Side-chain swaps in a minibinder against a bacterial STAS domain protein

A lone tryptophan, flanked by acidic side chains, marks the binding site on this target, a bacterial STAS domain-containing protein. The binder was a 65-residue helical miniprotein. All structures and effects on binding described here came from computation, not experiment.

Target sequence: MKVITFGDIMDGGRSVFTSVATLDGARLKVAFEGEIRIDNPHKHLGRYLEELAEALADAEVEETLLDFTALRFCNSNGFYIIMDLTEAVYENTEGPVTVRRLREDDWQQETLAILIDIDEDPIRERTTFLDIDADET

Starting binder: SERERERRRQELRPKIVDVYADVNEGIYDFRKENKDKLPPEEIEAAVARMREEGERIIEQLRKQQ

Predicted starting complex, target first:
Amino acid sequence: MKVITFGDIMDGGRSVFTSVATLDGARLKVAFEGEIRIDNPHKHLGRYLEELAEALADAEVEETLLDFTALRFCNSNGFYIIMDLTEAVYENTEGPVTVRRLREDDWQQETLAILIDIDEDPIRERTTFLDIDADET
Amino acid sequence: SERERERRRQELRPKIVDVYADVNEGIYDFRKENKDKLPPEEIEAAVARMREEGERIIEQLRKQQ
Repeated sequence: MKVITFGDIMDGGRSVFTSVATLDGARLKVAFEGEIRIDNPHKHLGRYLEELAEALADAEVEETLLDFTALRFCNSNGFYIIMDLTEAVYENTEGPVTVRRLREDDWQQETLAILIDIDEDPIRERTTFLDIDADET
Repeated sequence: SERERERRRQELRPKIVDVYADVNEGIYDFRKENKDKLPPEEIEAAVARMREEGERIIEQLRKQQ
């Protein structure tokens, strides 16, 4: 099992973001947590993407879970982080991708599809959205 | 052509993302400023109007293609 963390990024003493990729055999999980409100995220994103790509090159991922249910807010920089991370996942893996999102979260319902570029046929064919109520465990 | 359609789609996508980002930040700031000042039903009505305006802008962007 390999764990790759984008980072617990601090801004003014506050933790503002964590993205964690977990590779367990043929299963990849990428989870997002917190609030993404950072001005200069690219400093750390390149290393995370490089580490993720290296891990995926050694694995034959058969299924992927992208989990947004712990992500409470995301600014424009956060949207572009999600776009880059999801692009890396789709480009470096095969098999079905499940996108877990909060049913009651308007931006997850309205925006995630365009962030992952669902209108591309290969992406659409692999992707299933799984909507979760906030009070479910 | 498929290449020209794809190019136009890729040019449109960042514009739509920016609209969603602006709407999302506006809603977040509105909720934060007003959670203790307005009834929840008024907050949700204002949020719905913000989303409707964002969708209207996106629809206009799509029509420009």

The binder's first helix lay across the site. In the middle, its V17 and A21 met a hydrophobic patch formed by target F79, M83, I114 and L115. At one end, binder R9, Q10 and R13 faced the target's acidic D117 loop, and toward the other, binder N24 touched the tryptophan, W107. The second helix placed R51 by target D106 and E110. Each mutant was compared with the parent sequence, meaning the best design up to that point.

P14W/R51V left predicted binding about the same. P14 had only grazed target Y80, whereas tryptophan reached target M83. On the second helix, valine gave up the salt bridges from R51 to target D106 and E110. A gain and a loss may have cancelled, and the parent sequence stayed as it was.

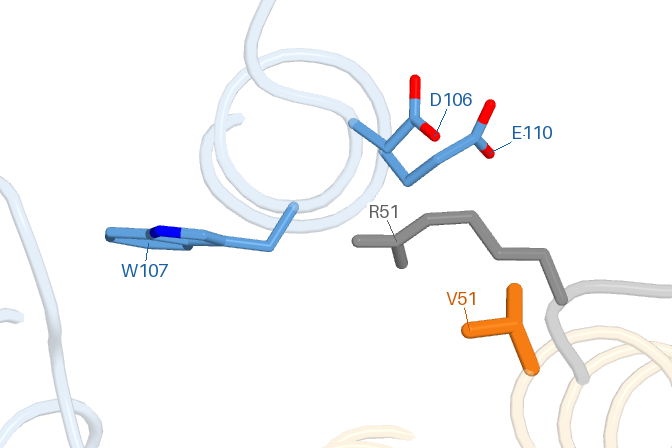
R51V beside target D106, W107 and E110, with the old side chain in gray, the new one in orange and target residues in blue. Dashes in these pictures mark polar contacts in a single prediction; only those that persist from model to model count as bonds in the text.

R13M/E55D underperformed in silico. R13 had hydrogen-bonded to the backbone of target I114 and L115 and paired with target D117, neither of which a methionine side chain can do. The swap at 55 kept a negative charge where one had faced target E110. No reliable complex emerged, so blaming the lost arginine is an inference.

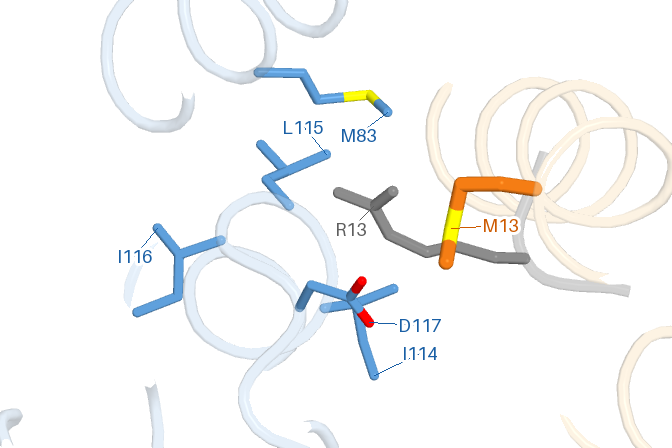
R13M with target M83, I114, L115 and D117.

Q10A/D18I/A21M was predicted to weaken binding, and the mutant could not be placed with confidence. It removed the side chains that had hydrogen-bonded to target D117 and Y80, and put a long methionine where alanine had fitted against target S76 and F79. Either lost polar contacts or crowding could have been responsible.

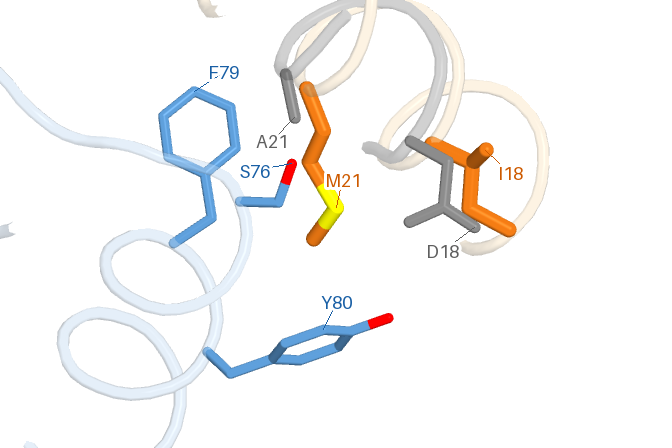
A21M and D18I near target S76, F79 and Y80.

R13W/Y20K/R51Q outperformed the parent sequence in silico and replaced it. Tryptophan lost the salt bridge at 13 but kept a hydrogen bond to the backbone of target I114 and added packing against target M83. K20 still lay against target T111 and I114, and Q51 rested on target E110. Elsewhere, binder R8 paired with target D117 and E120, and binder R31 with target D106, perhaps making up for the lost arginines. No single swap could be credited.

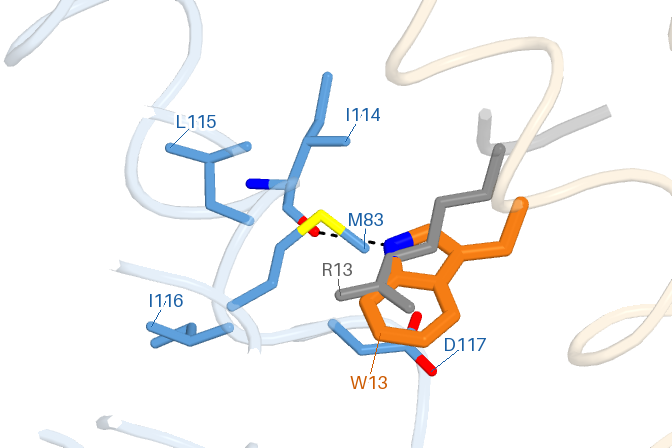
R13W among target M83, I114, L115 and D117.

With P14W/N24Y, predicted binding weakened sharply. P14 had made no lasting contact, but N24 had hydrogen-bonded to the backbone of target C74 while tucked against target F79 and W107. Two more large rings may have been hard to fit in this background, though there was no trustworthy structure to check.

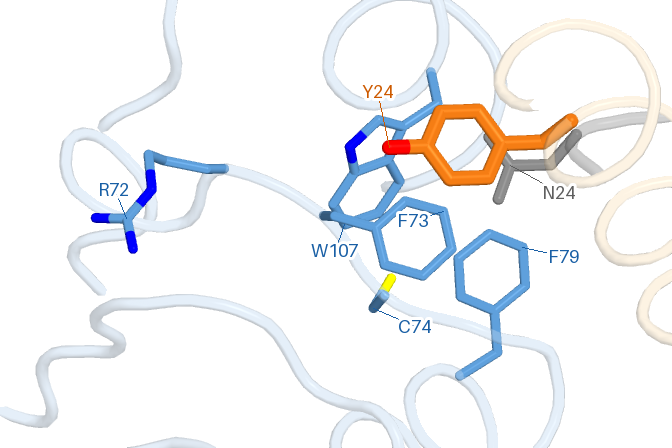
N24Y beside target F73, C74, F79 and W107.

R5Q/N24Q/R62K underperformed badly in silico and yielded no dependable complex. Glutamine at 5 removed the charge that had paired with target D121, while R62 had only brushed target D119. At 24, glutamine kept the amide but added a carbon, which may have spoiled its alignment with the backbone of target C74.

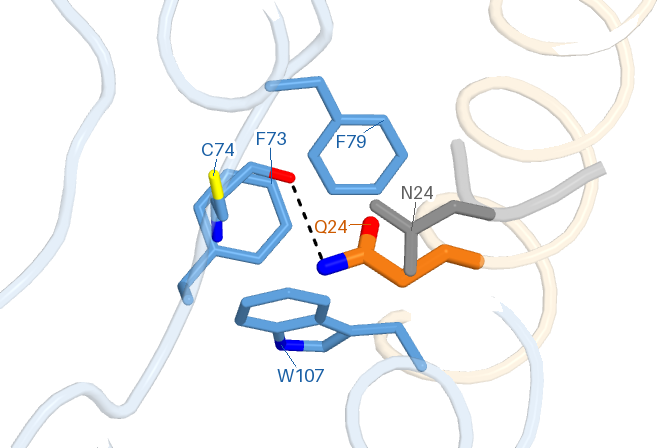
N24Q with target F73, C74, F79 and W107.

W13R/P14W/Q51H was predicted to strengthen binding and became the parent sequence. The restored R13 again bonded to the backbone of target I114 and L115 and paired with target D117. W14 covered target Y80 and M83, and H51 hydrogen-bonded to target D106. Moving the tryptophan along by one position plausibly let the binder have both the arginine's polar network and a ring on the methionine, although the share due to H51 was not isolated.

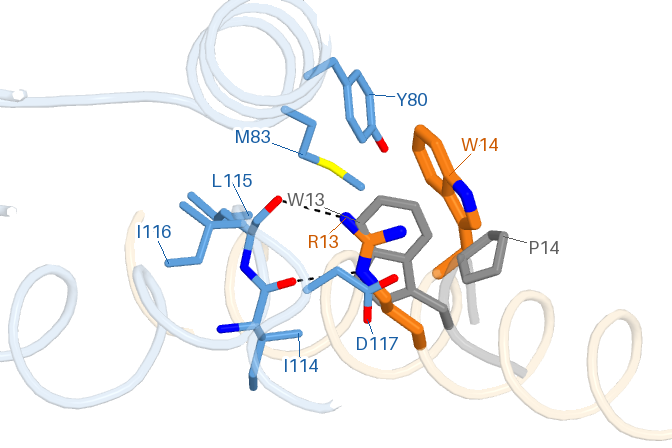
W13R and P14W against target Y80, M83, I114, L115 and D117.

R9Y/V17Y/K20M greatly weakened predicted binding, leaving the binder's placement uncertain. R9 had paired with target D117 and E120, and K20 with target E110, and both charges were now gone. V17 had nestled among target F79, M83 and L115, where a tyrosine was probably too large.

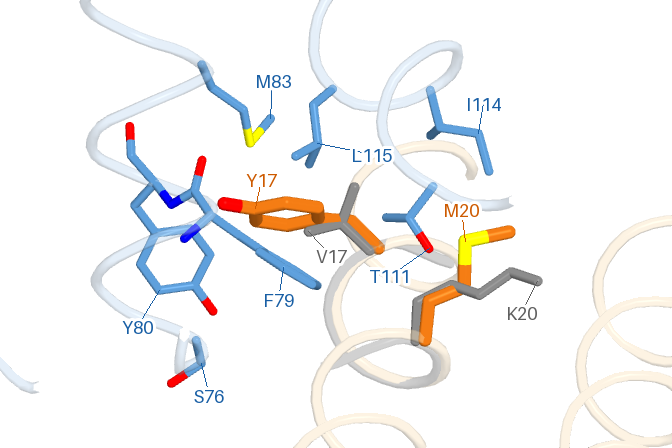
V17Y and K20M, laid onto the earlier design's pose, near target F79, M83, T111, I114 and L115.

E6H/R9K/E55H underperformed the parent sequence in silico. The histidines removed two acids that had faced target E120 and E110, and H55 even hydrogen-bonded to the latter. However, K9 held only target E120, where arginine's broader charged group had also reached target D117. That loss may have outweighed the relief from repulsion.

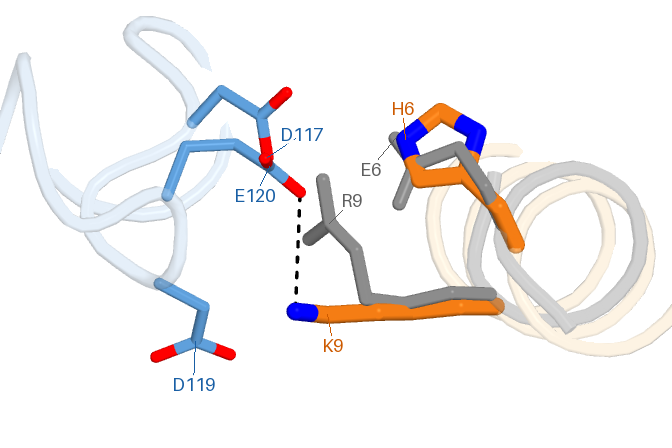
R9K and E6H by target D117, D119 and E120.

Q10T/I16K/N24D was predicted to weaken binding severely, with no convincing bound arrangement. Threonine shortened the side chain that had reached target D117, and lysine put a charge near target I114. Aspartate is about the size of asparagine, but it cannot donate a hydrogen bond to the backbone of target C74, and its charge would probably be poorly accommodated against target F79 and W107.

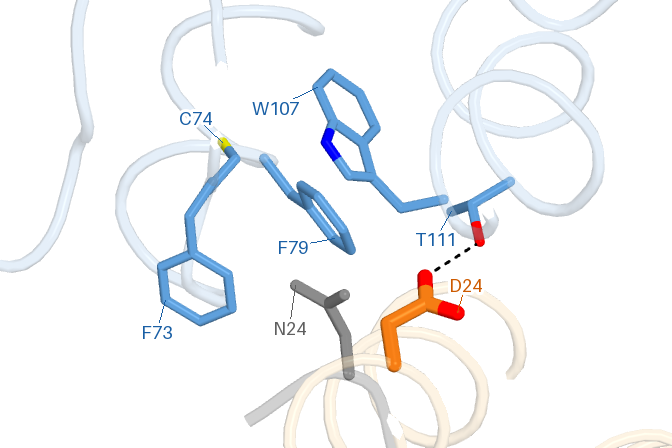
N24D next to target C74, F79, W107 and T111.

For R9K/K20H, the prediction was weaker binding. K9 again kept target E120 and lost target D117. H20 hydrogen-bonded to target T111 and touched target E110 and I114, but lacked the lysine's salt bridge. Extra contact apparently did not repay the lost charge pairing on this acidic surface.

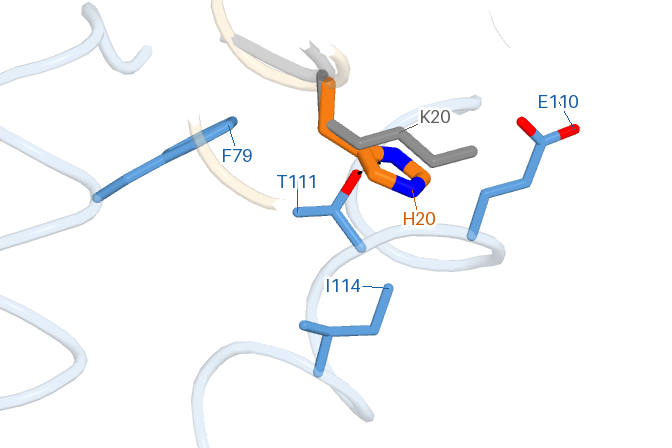
K20H with target F79, E110, T111 and I114.

E6V/D18S/Y28L underperformed by a wide margin in silico. Valine removed an acid near target E120, but S18 was apparently too short to keep the hydrogen bond to target Y80. L28 still leaned on target F73 while losing the tyrosine's hydrogen bond to target R37. Those lost polar contacts were the likeliest causes, and small gains around binder positions 16, 17 and 20 did not compensate.

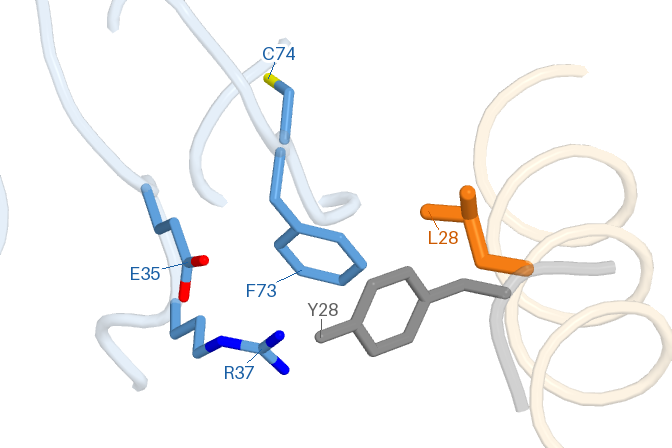
Y28L near target E35, R37 and F73.

W14V/V17W was predicted to weaken binding greatly. It removed the ring lying over target Y80 and M83 and put one where valine had fitted against target F79, M83 and L115. The complex could not be modelled reliably, but as with tyrosine, position 17 probably lacked room for an aromatic side chain.

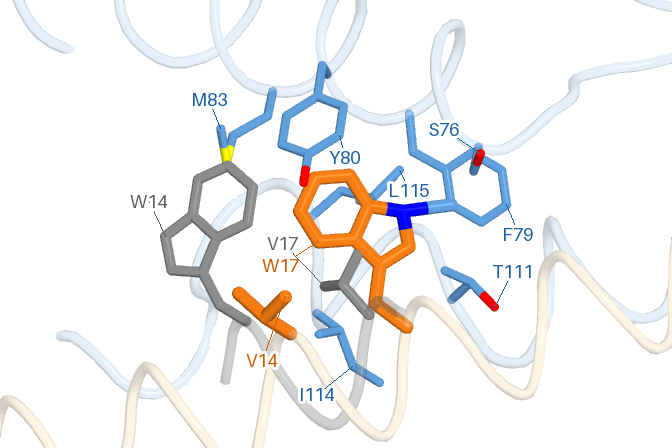
V17W and W14V among target F79, Y80, M83 and L115.

E6K/R13V/W14V heavily underperformed in silico. K6 found no stable partner despite the acidic loop nearby. V13 only skimmed target M83 and I114, without arginine's backbone bonds or salt bridge, and V14 kept target Y80 but lost target M83. Binder Q10 also let go of target D117. Both valines seemed too short for the job.

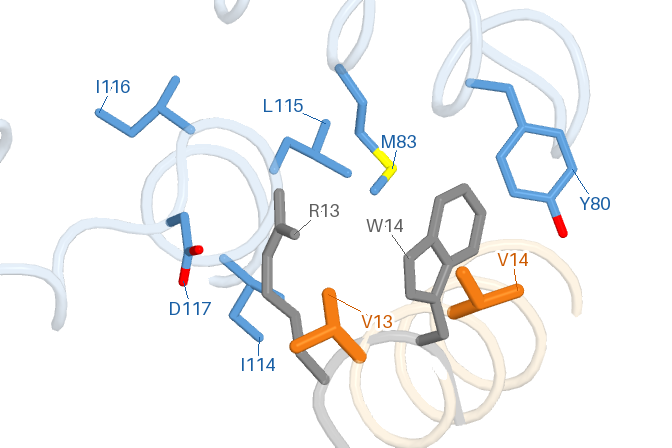
R13V and W14V beside target Y80, M83, I114 and D117.

R13P/K20Q/Y28R also weakened predicted binding steeply and gave no credible complex. Proline could not replace the hydrogen bonds of R13 and tends to disrupt a helix. Glutamine removed the charge paired with target E110, and R28 put a positive charge where tyrosine had bonded to target R37. Any of these could have hurt.

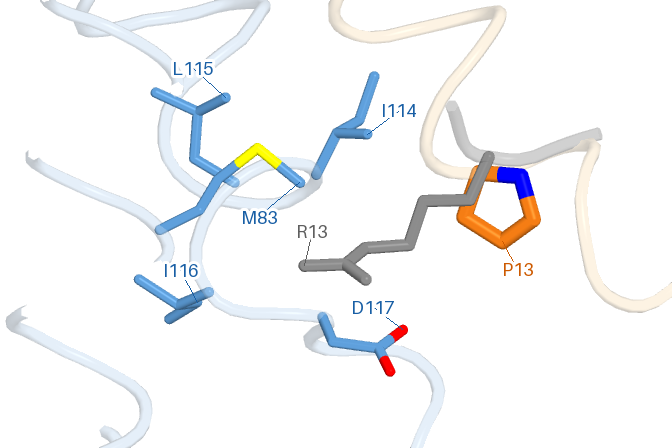
R13P with target I114, L115 and D117.

R13L/W14L/K20I markedly underperformed in silico. Each new side chain found hydrophobic company: L13 on target M83, L14 on target Y80, and I20 on target F79, T111 and I114. Gone, however, were the backbone bonds of R13 and the salt bridges from positions 13 and 20, suggesting that greasy contact alone was a poor substitute.

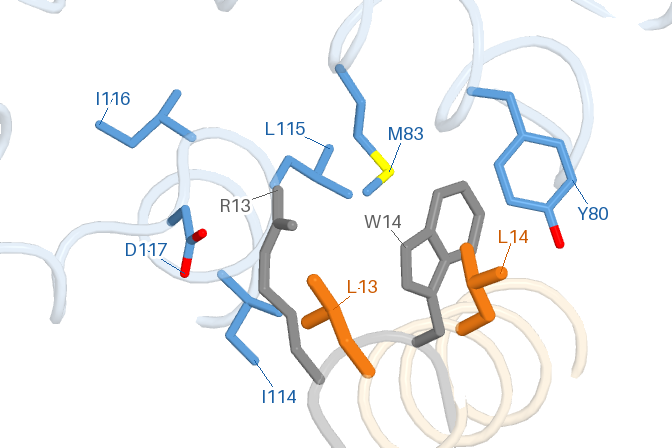
R13L and W14L near target Y80, M83, I114 and D117.

K20Y/N24Y outperformed the parent sequence in silico and was carried forward. Y20 spread across target E110, T111 and I114. Y24 gave up the bond to the backbone of target C74, instead lying against target D106, W107 and T111 and hydrogen-bonding to target E110. Binder R13, I16 and V17 also closed onto target I114. N24Y had earlier been part of a much poorer mutant that carried W13, K20 and Q51, so its value probably depended on the surrounding residues.

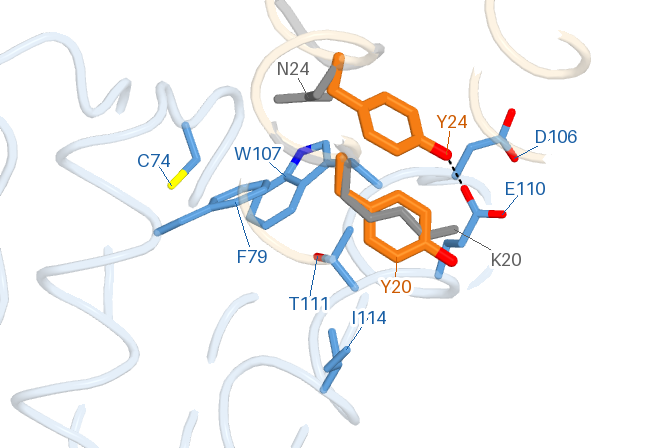
N24Y and K20Y against target D106, W107, E110, T111 and I114.

V17L/Y20K/H51R was predicted to weaken binding substantially. L17 lost target M83, K20 no longer covered target E110, and R51 paired with target D106 in place of the histidine's hydrogen bond to target E110. Binder Y24 lost its bond to that glutamate too, hinting that positions 20, 24 and 51 had worked as a group around it.

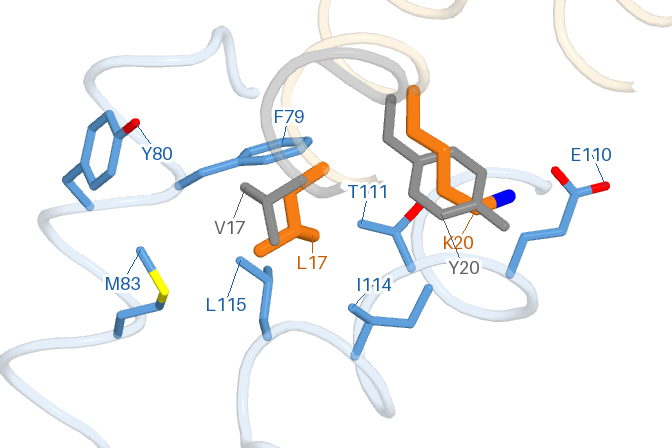
V17L and Y20K with target F79, M83, E110, T111 and I114.

W14V/Y24V underperformed strongly in silico. V14 hardly reached target Y80 and lost target M83. V24 touched target F73, F79 and W107, but had neither the tyrosine's reach to target D106 and T111 nor a hydroxyl for target E110. Both positions had probably benefited from a large ring, though their effects were not separated.

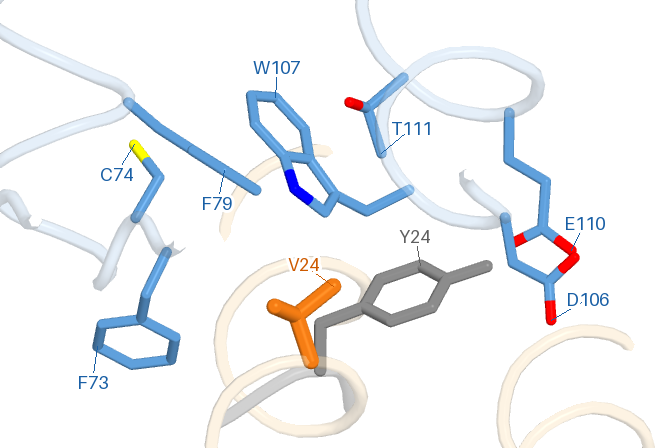
Y24V beside target F73, F79, D106, W107 and E110.

The best design overall was the K20Y/N24Y mutant. Its net changes from the starting binder were P14W/N24Y/R51H, since positions 13 and 20 had returned to their original residues. It far outperformed the start in silico, and its interface was predicted with confidence.

Final binder: SERERERRRQELRWKIVDVYADVYEGIYDFRKENKDKLPPEEIEAAVARMHEEGERIIEQLRKQQ

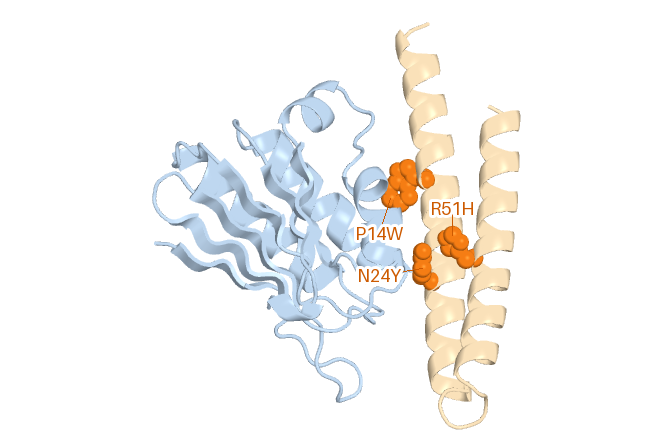
The whole final complex, with the target in pale blue, the binder in pale orange and side chains that differ from the start as orange spheres.

Against this target, the predictions favored a helix with small side chains at the centre of its binding face and aromatic ones around them. Binder V17 and A21 fitted the patch around target F79, W14 covered target Y80 and M83, and Y20 and Y24 together spanned the target surface from D106 and W107 to I114, with binder H51 alongside at target E110. They also favored specific polar anchors: binder R13 for the backbone of target I114 and L115, binder R9 and Q10 for target D117, binder D18 for target Y80, and binder Y28 by target E35, R37 and F73.

The mutants that fared poorly in silico enlarged position 17, put aliphatic residues or proline at 13, shrank the rings at 14 or 24, traded R9 for lysine, or removed the hydrogen-bonding groups at 18 and 28. Because the swaps always came in groups, these preferences are best read as combinations, especially the paired tyrosines at 20 and 24.